# Substitutions in a minibinder against a Selenomonas helix-turn-helix protein

Target, a DNA-binding helix-turn-helix protein from Selenomonas: MRSWQSKKKEIQSLTETEKSELSLAASLVAQIIETREKKGWTQRDLAQRSGIAQSSIARFERCGAMPRLDTFAKISNCVGLRLALVENP

Starting binder, 86 residues: HKKYRLDEEKSKDAIKEIEEIYKEAVKEAPYLIKVIEILRRFIRALAKDMLKPYLIEDEEESEDEIIEKVVNRVFNKVVEFYEKLQ

The predicted pose of the binder on its target:
């Protein structure tokens, strides 16, 4: 078993809920970072455009704690993304 | 409360295994390198699991302090590996 997904299942000091929550946050925050970078924006640029302090943008992108939904929405909208639920296959 | 030191010689292979696991993780899921606190949290979780047998009661450091030093070491190795892939 060589996939990151299978190795993640082997971690026992995190609950399955914690693993799922961390993985979701990582995926969503990374997409926002990639979109910001594709636009050529620094974290300071995003801070100016969003009205959020640069230190808060940096903290959001490090993702040390689960971001609030309103923070996700505000930053997403600023980089030209919107949050949506999609149906599982 | 309880203090420990890490048995460096006996833990060496376990630490290297943790490094290899997370090098593979960032190869397969490169976005992890962008969300550094989440990556470090996963490294910390595996280190807690794998290094527990190598903690020796002593008066030096807490378990958390020892684990965090290992997390820093592993994280730096994973970042260096990722940068060489670029």
């Amino acid at each position: 078993m060589r996939s990151w997904q299978s190795k993640k299942k082997e971690i026992q000091s995190l609950t399955e809920t914690e693993k799922s929550e961390l993985s979701l946050a990582a995926s969503l925050v990374a997409q926002i970072i990639e979109t910001r970078e594709k636009k050529g924006w620094t974290q300071r640029d995003l801070a100016q455009r969003s009205g959020i302090a640069q230190s808060s943008i940096a903290r959001f992108e490090r993702c040390g704690a689960m971001p609030r939904l309103d923070t996700f929405a505000k930053i997403s909208n600023c980089v030209g993304l919107r949050l949506a639920l999609v149906e599982n296959p | 409360h309880k203090k420990y030191r890490l048995d460096e010689e006996k833990s060496k292979d376990a630490i290297k295994e943790i490094e290899e696991i997370y090098k593979e993780a960032v190869k397969e899921a490169p976005y992890l390198i962008k969300v550094i606190e989440i990556l470090r949290r996963f490294i910390r979780a595996l280190a807690k699991d794998m290094l527990k047998p190598y903690l020796i009661e002593d008066e030096e450091e807490s378990e958390d302090e020892i684990i965090e030093k290992v997390v820093n070491r592993v994280f730096n190795k994973v970042v260096e590996f990722y940068e060489k892939l670029q």

The site runs from target W4 and K7, through a loop at target I11 to L14, along a helix bearing target L22, A26 and I33, and includes target R62 to G64. The binder's first helix covers target W4, its second lies against the target helix, and its third reaches both target loops.

All structures and binding effects here come from modeling, and none has been tested by experiment. Residues belong to the binder unless marked as the target's, and each design modifies the working design, the best so far.

## E24->Q + A29->E

E24 has no stable target contact, and loop residue A29 only grazes target W4. What happens with glutamine at 24 and glutamate at 29?

Prediction: Predicted affinity increases, and both substitutions are kept. E29 rests against target W4 and hydrogen-bonds to target W4 and Q5, while Q24 finds no lasting partner. Because they change together, neither can be given the credit.

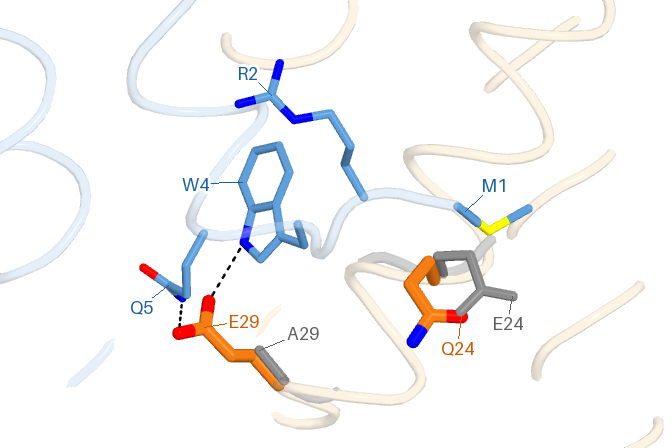
E24->Q + A29->E near target W4 and Q5, with old side chains gray, new ones orange and target residues blue. Throughout, dashed lines are the polar contacts of just the one model drawn; some don't hold up in repeat predictions, and the text doesn't count them.

## L32->Q + K34->N

In helix 2, L32 brushes target W4 and A26, while K34 lies against target I33 and forms a salt bridge with target E37. How do two neutral amides fare?

Prediction: The pair underperforms in silico and is dropped. Q32 has no persistent contact, and N34 retains target I33 without the salt bridge. Losing either the charge pair or the hydrophobic leucine could be responsible.

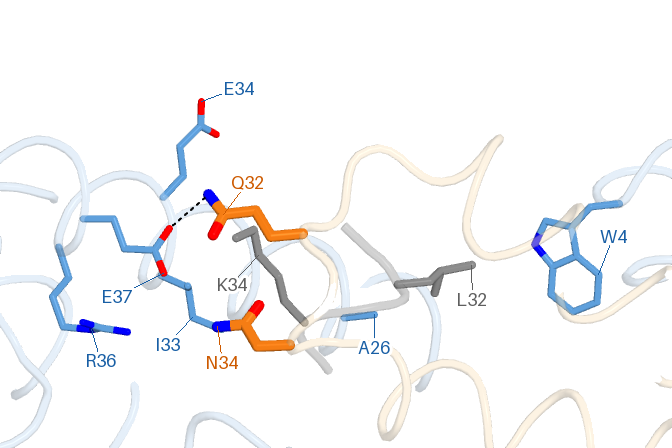
L32->Q + K34->N with target W4, A26, I33 and E37.

## K34->R

Lysine here meets target I33 and E37. What does arginine do in its place?

Prediction: Predicted affinity is about the same, so K34 stays. Arginine keeps both contacts, suggesting that either long, positive side chain suits this spot.

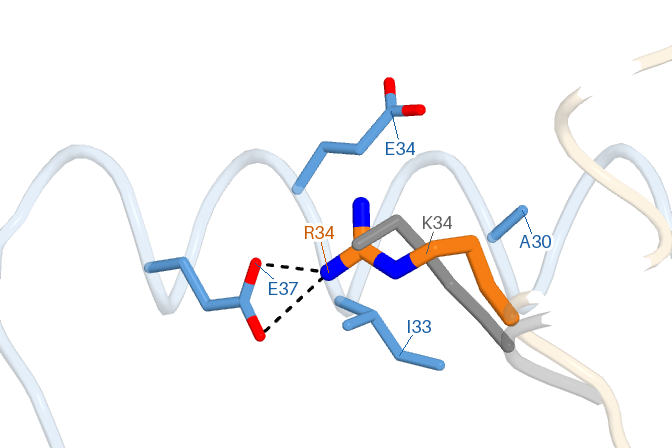
K34->R beside target I33 and E37.

## E29->D

E29 hydrogen-bonds to target W4 and Q5. What if it is one carbon shorter?

Prediction: The design is predicted to bind more weakly and is set aside. D29 keeps only the bond to target Q5, and R41 loses a salt bridge to target E18. A charge held nearer the backbone may sit poorly in this loop, though the cause is uncertain.

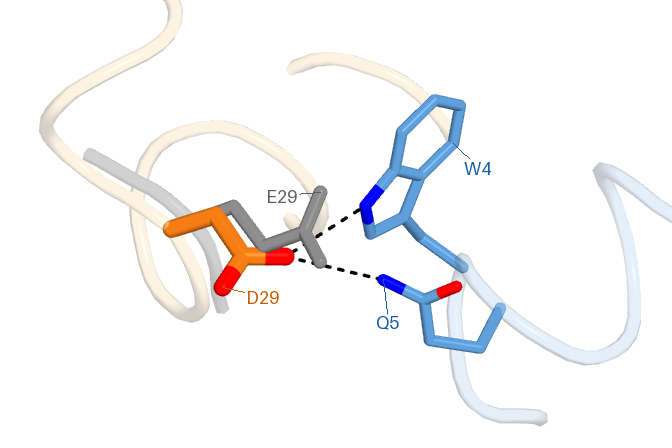
E29->D beside target W4 and Q5.

## V35->L

V35, between helices 2 and 3, nestles against target A26, V29 and C63. How does leucine compare?

Prediction: There is a large predicted loss, and valine stays. The binder can no longer be placed reliably on the target, so its contacts are unknown. The space may be too tight for leucine.

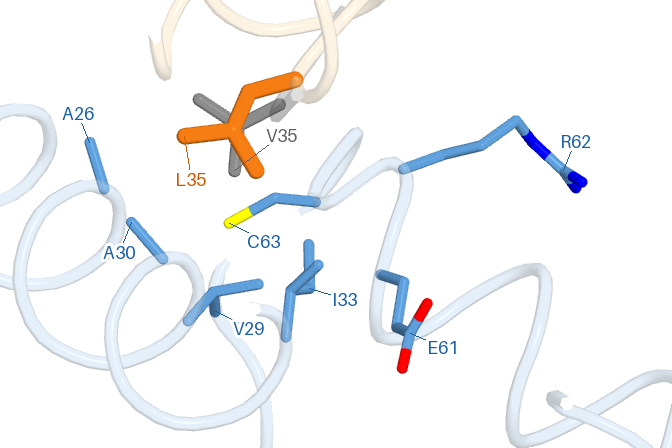
V35->L among target A26, V29 and C63.

## D58->A

D58 lies in a loop away from the target. Does alanine there make a difference?

Prediction: It outperforms the working design in silico and is carried forward. A58 also makes no target contact. Elsewhere, E17 pairs with target K7, and L32 and L39 meet target W4, while Y22, V35 and E37 lose contacts. These mixed, distant shifts do not readily explain the result.

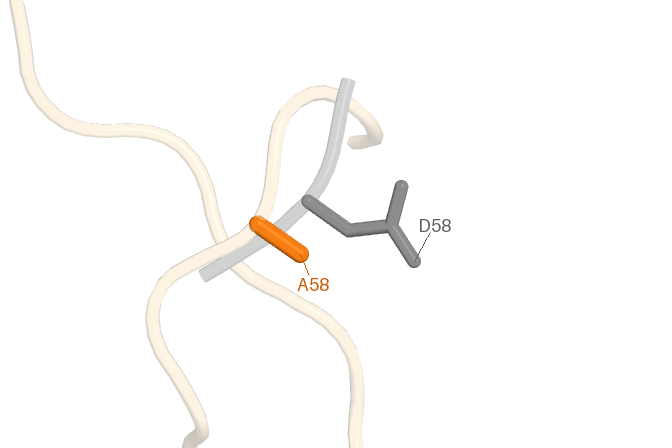
D58->A, with no target residue near enough to show.

## Y22->M

Y22, in helix 1, initially touches target W4 but has no consistent contact in the working design. What follows from methionine?

Prediction: The design is predicted to bind more tightly, and M22 is kept. It packs against target W4 as L32 and L39 lose that contact, and V35, I36 and E37 gain contacts around target R62 and C63. Flexible methionine may fit the tryptophan ring better than rigid tyrosine does.

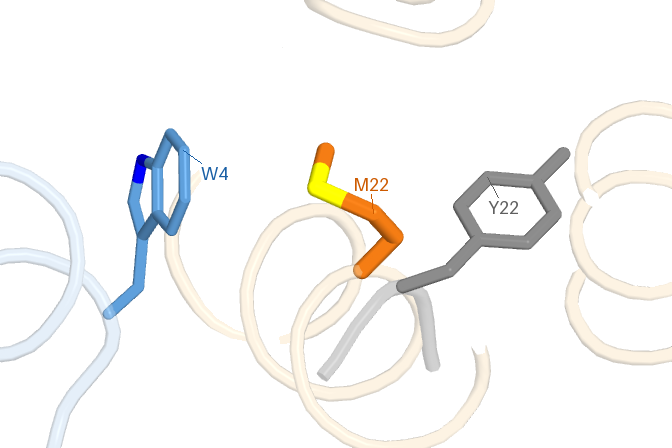
Y22->M beside target W4.

## L46->E

L46, in helix 3, leans on target I11. What is the effect of glutamate?

Prediction: Predicted affinity decreases sharply, so leucine remains. E46 still reaches target I11, but R41 loses its salt bridge to target E18. Placing a charge against a hydrophobic side chain probably costs favorable interactions with water.

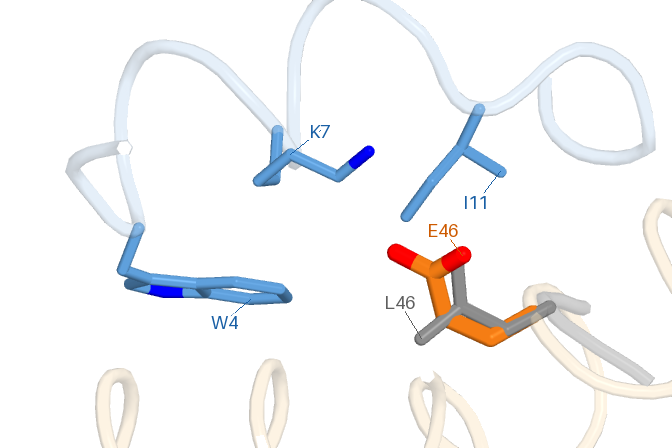
L46->E near target W4, K7 and I11.

## E29->N

E29 still bonds to target W4 and Q5. How does a shorter, uncharged asparagine perform?

Prediction: The two are about level in silico, and E29 stays. N29 only skims target W4, so the hydrogen bonds appear dispensable.

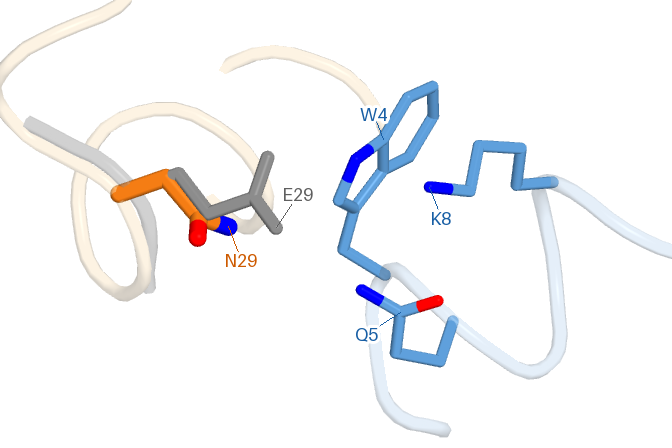
E29->N near target W4, Q5 and K8.

## E29->A

What if the same glutamate, with its bonds to target W4 and Q5, returns to the original alanine?

Prediction: Predicted affinity hardly moves, and the working design stands. A29 has no stable target contact, implying that glutamate adds little in this background. The earlier predicted loss with aspartate therefore seems to involve more than missing contacts.

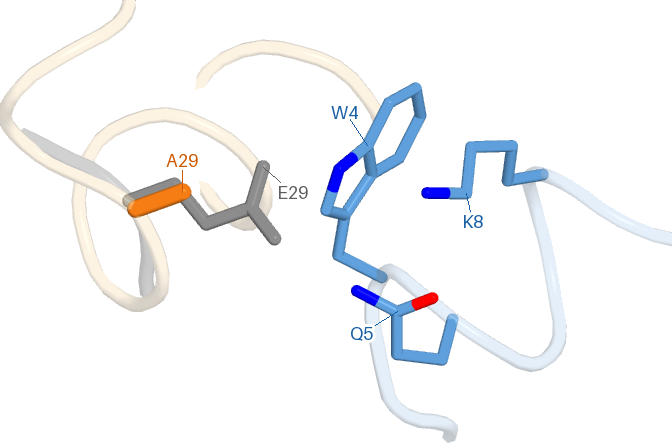
E29->A near target W4, Q5 and K8.

## K48->L

K48, in helix 3, makes only glancing contact with target S13. What does leucine change?

Prediction: No clear predicted gain or loss results, so lysine is retained. L48 packs against target S13, but a small polar serine probably offers little hydrophobic surface to bury.

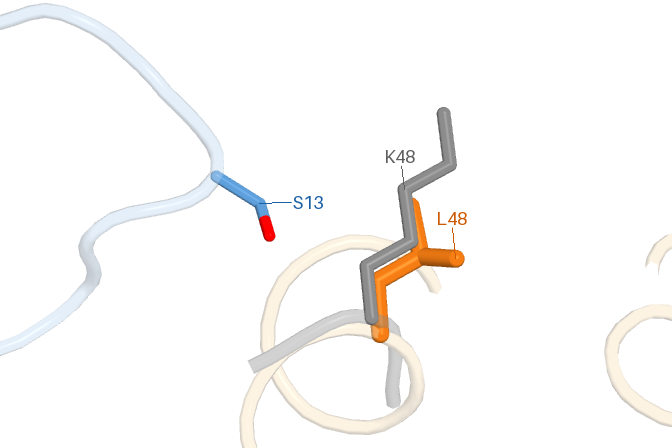
K48->L beside target S13.

## I21->K + E29->M

I21, in helix 1, rests on target W4 and K7, and E29 bonds to target W4 and Q5. How do lysine at 21 and methionine at 29 fare together?

Prediction: Predicted affinity decreases, and neither is kept. K21 retains target K7 and forms a salt bridge with target E10, but leaves target W4. M29 touches that tryptophan without hydrogen bonds. Since position 29 tolerates losing those bonds, reduced hydrophobic packing at 21 is a plausible cause, although it is not isolated.

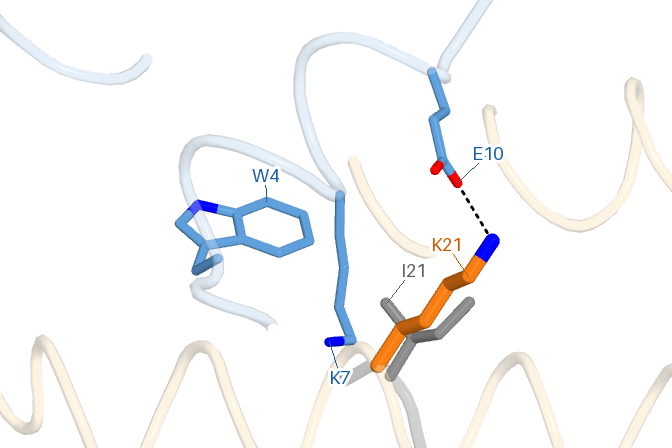
I21->K with target W4, K7 and E10.

## Q24->E + L46->F

Q24 lightly brushes target M1, R2 and W4, while L46 sits against target I11. What comes of restoring glutamate at 24 and placing phenylalanine at 46?

Prediction: This design underperforms in silico and is discarded. F46 spreads across target W4, K7 and I11, E24 grazes target W4, and E28 loses contact with target S3. The ring may crowd the site, or the restored charge may be unfavorable.

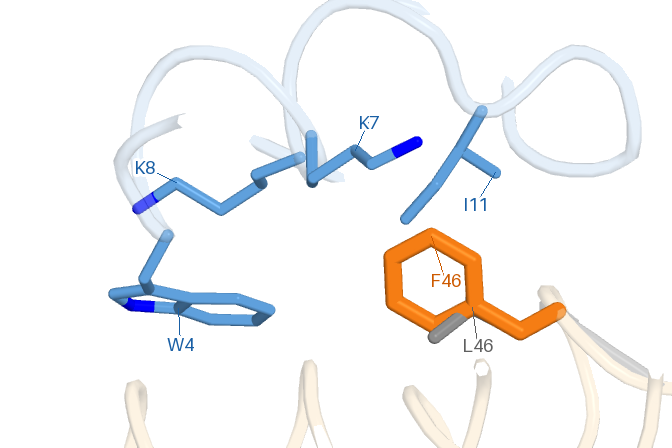
L46->F among target W4, K7, K8 and I11.

## F42->Y

F42, in helix 3, is surrounded by target W4, K8, L14 and L22. Does adding a hydroxyl matter?

Prediction: Predicted binding is essentially unchanged, and F42 stays. Tyrosine has the same partners, suggesting that the shared aromatic ring does the work.

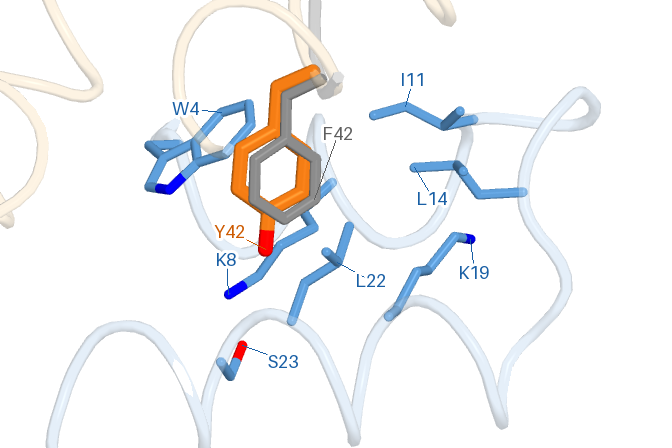
F42->Y among target W4, K8, L14 and L22.

## E28->L

E28, in helix 1, lies against target S3 and W4 and hydrogen-bonds to the latter's backbone. What happens with leucine?

Prediction: The design is predicted to bind much more weakly and is rejected. L28 scarcely reaches target W4 and Q5, and neighboring E29 also loses contacts. Q24 picks up a bond to the target W4 backbone, but this apparently cannot replace the polar anchor at 28.

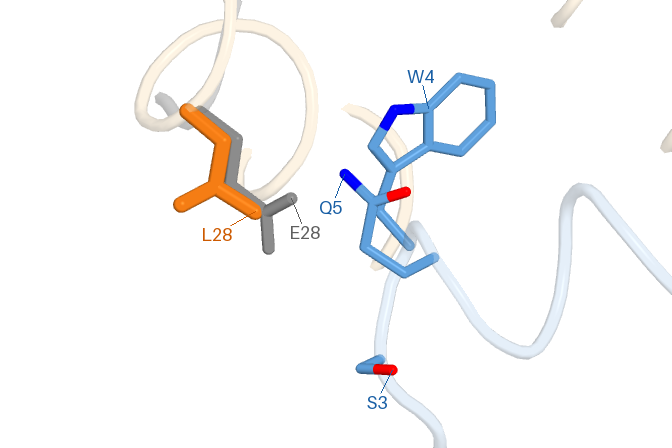
E28->L beside target S3, W4 and Q5.

## E37->A + F42->K

Binder E37, in helix 3, lies along target R62 to G64 and shares a backbone hydrogen bond with target R62. F42 contacts target W4, K8, L14 and L22. What do alanine at 37 and lysine at 42 bring?

Prediction: The predicted loss is large, and both are dropped. No reliable bound arrangement emerges. Lysine in a mostly hydrophobic pocket beside positive target K8 is a plausible cause, but lost packing at 37 may also contribute.

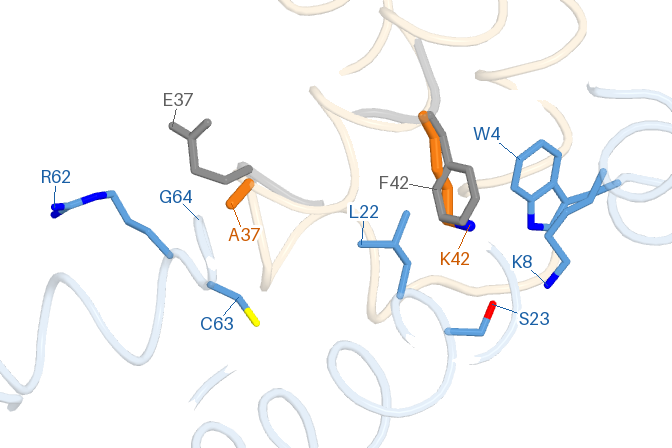
E37->A + F42->K laid onto the working design's pose, near target W4, K8, L22 and R62.

## D49->E

D49, in helix 3, hydrogen-bonds to the backbone of target Q12 and S13 and to that serine's side chain. How does a longer acid compare?

Prediction: Predicted affinity decreases, so aspartate remains. E49 preserves those bonds and adds packing on target I11 and S13, but A45 loses its backbone bond to target S13. The extra length may nudge the target loop out of position.

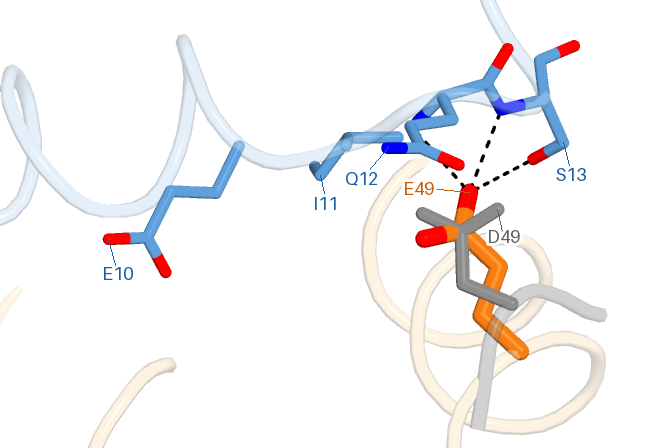
D49->E beside target I11, Q12 and S13.

## E20->A

E20, in helix 1, has no regular partner on the target. What does trimming it to alanine do?

Prediction: The design performs about equally in silico and is not adopted. A20 also makes no stable contact, consistent with a position outside the interface.

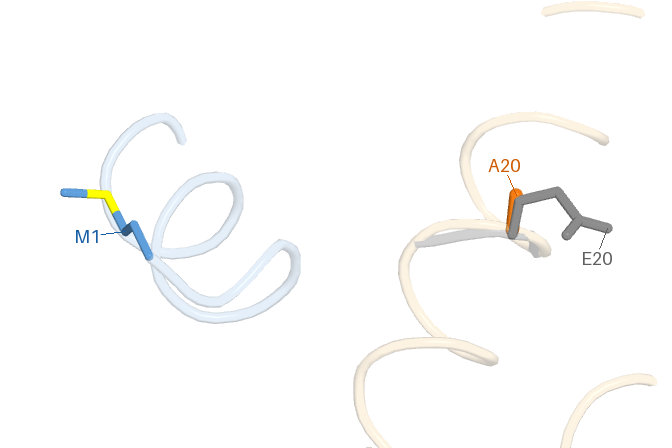
E20->A with target M1.

## The final design

The best design carries Y22->M + E24->Q + A29->E + D58->A. It is predicted to bind far more tightly than the start, with a confidently modeled interface.

Final sequence: HKKYRLDEEKSKDAIKEIEEIMKQAVKEEPYLIKVIEILRRFIRALAKDMLKPYLIEAEEESEDEIIEKVVNRVFNKVVEFYEKLQ

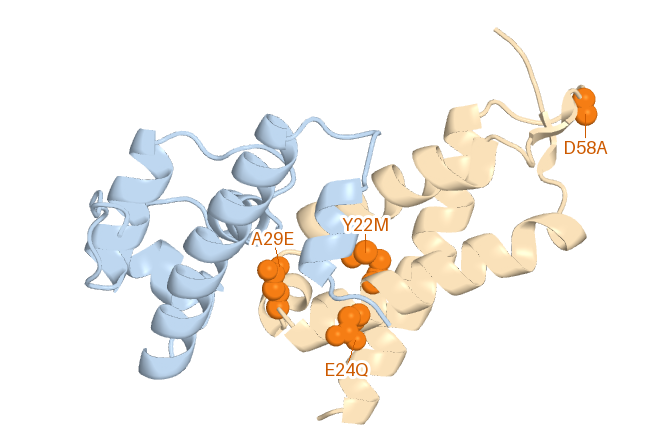
The final complex, with the target pale blue, the binder pale orange and side chains that differ from the start as orange spheres.

## What does this target want from a binder?

The predictions favor hydrophobic cover for target W4 from I21, M22 and A25, with methionine preferred to tyrosine at 22. They also favor an aromatic ring at 42, leucine at 46 against target I11, and compact valine at 35. Y31 and I38 pack along the target helix, and R41 pairs with target E18, though none of these is varied.

Around that core, the favored polar contacts are E28 to the target W4 backbone, short D49 to target Q12 and S13, and lysine or arginine at 34 facing target E37. Position 29 accepts glutamate, asparagine or alanine, and alanine is preferred to aspartate at distant position 58 for unclear reasons.

The predictions argue most strongly against leucine at 28 or 35, glutamate at 46, and E37->A + F42->K. They also disfavor aspartate at 29 and glutamate at 49. Extra contacts alone do not ensure a predicted gain: side-chain length and polarity appear to need matching to each part of the site.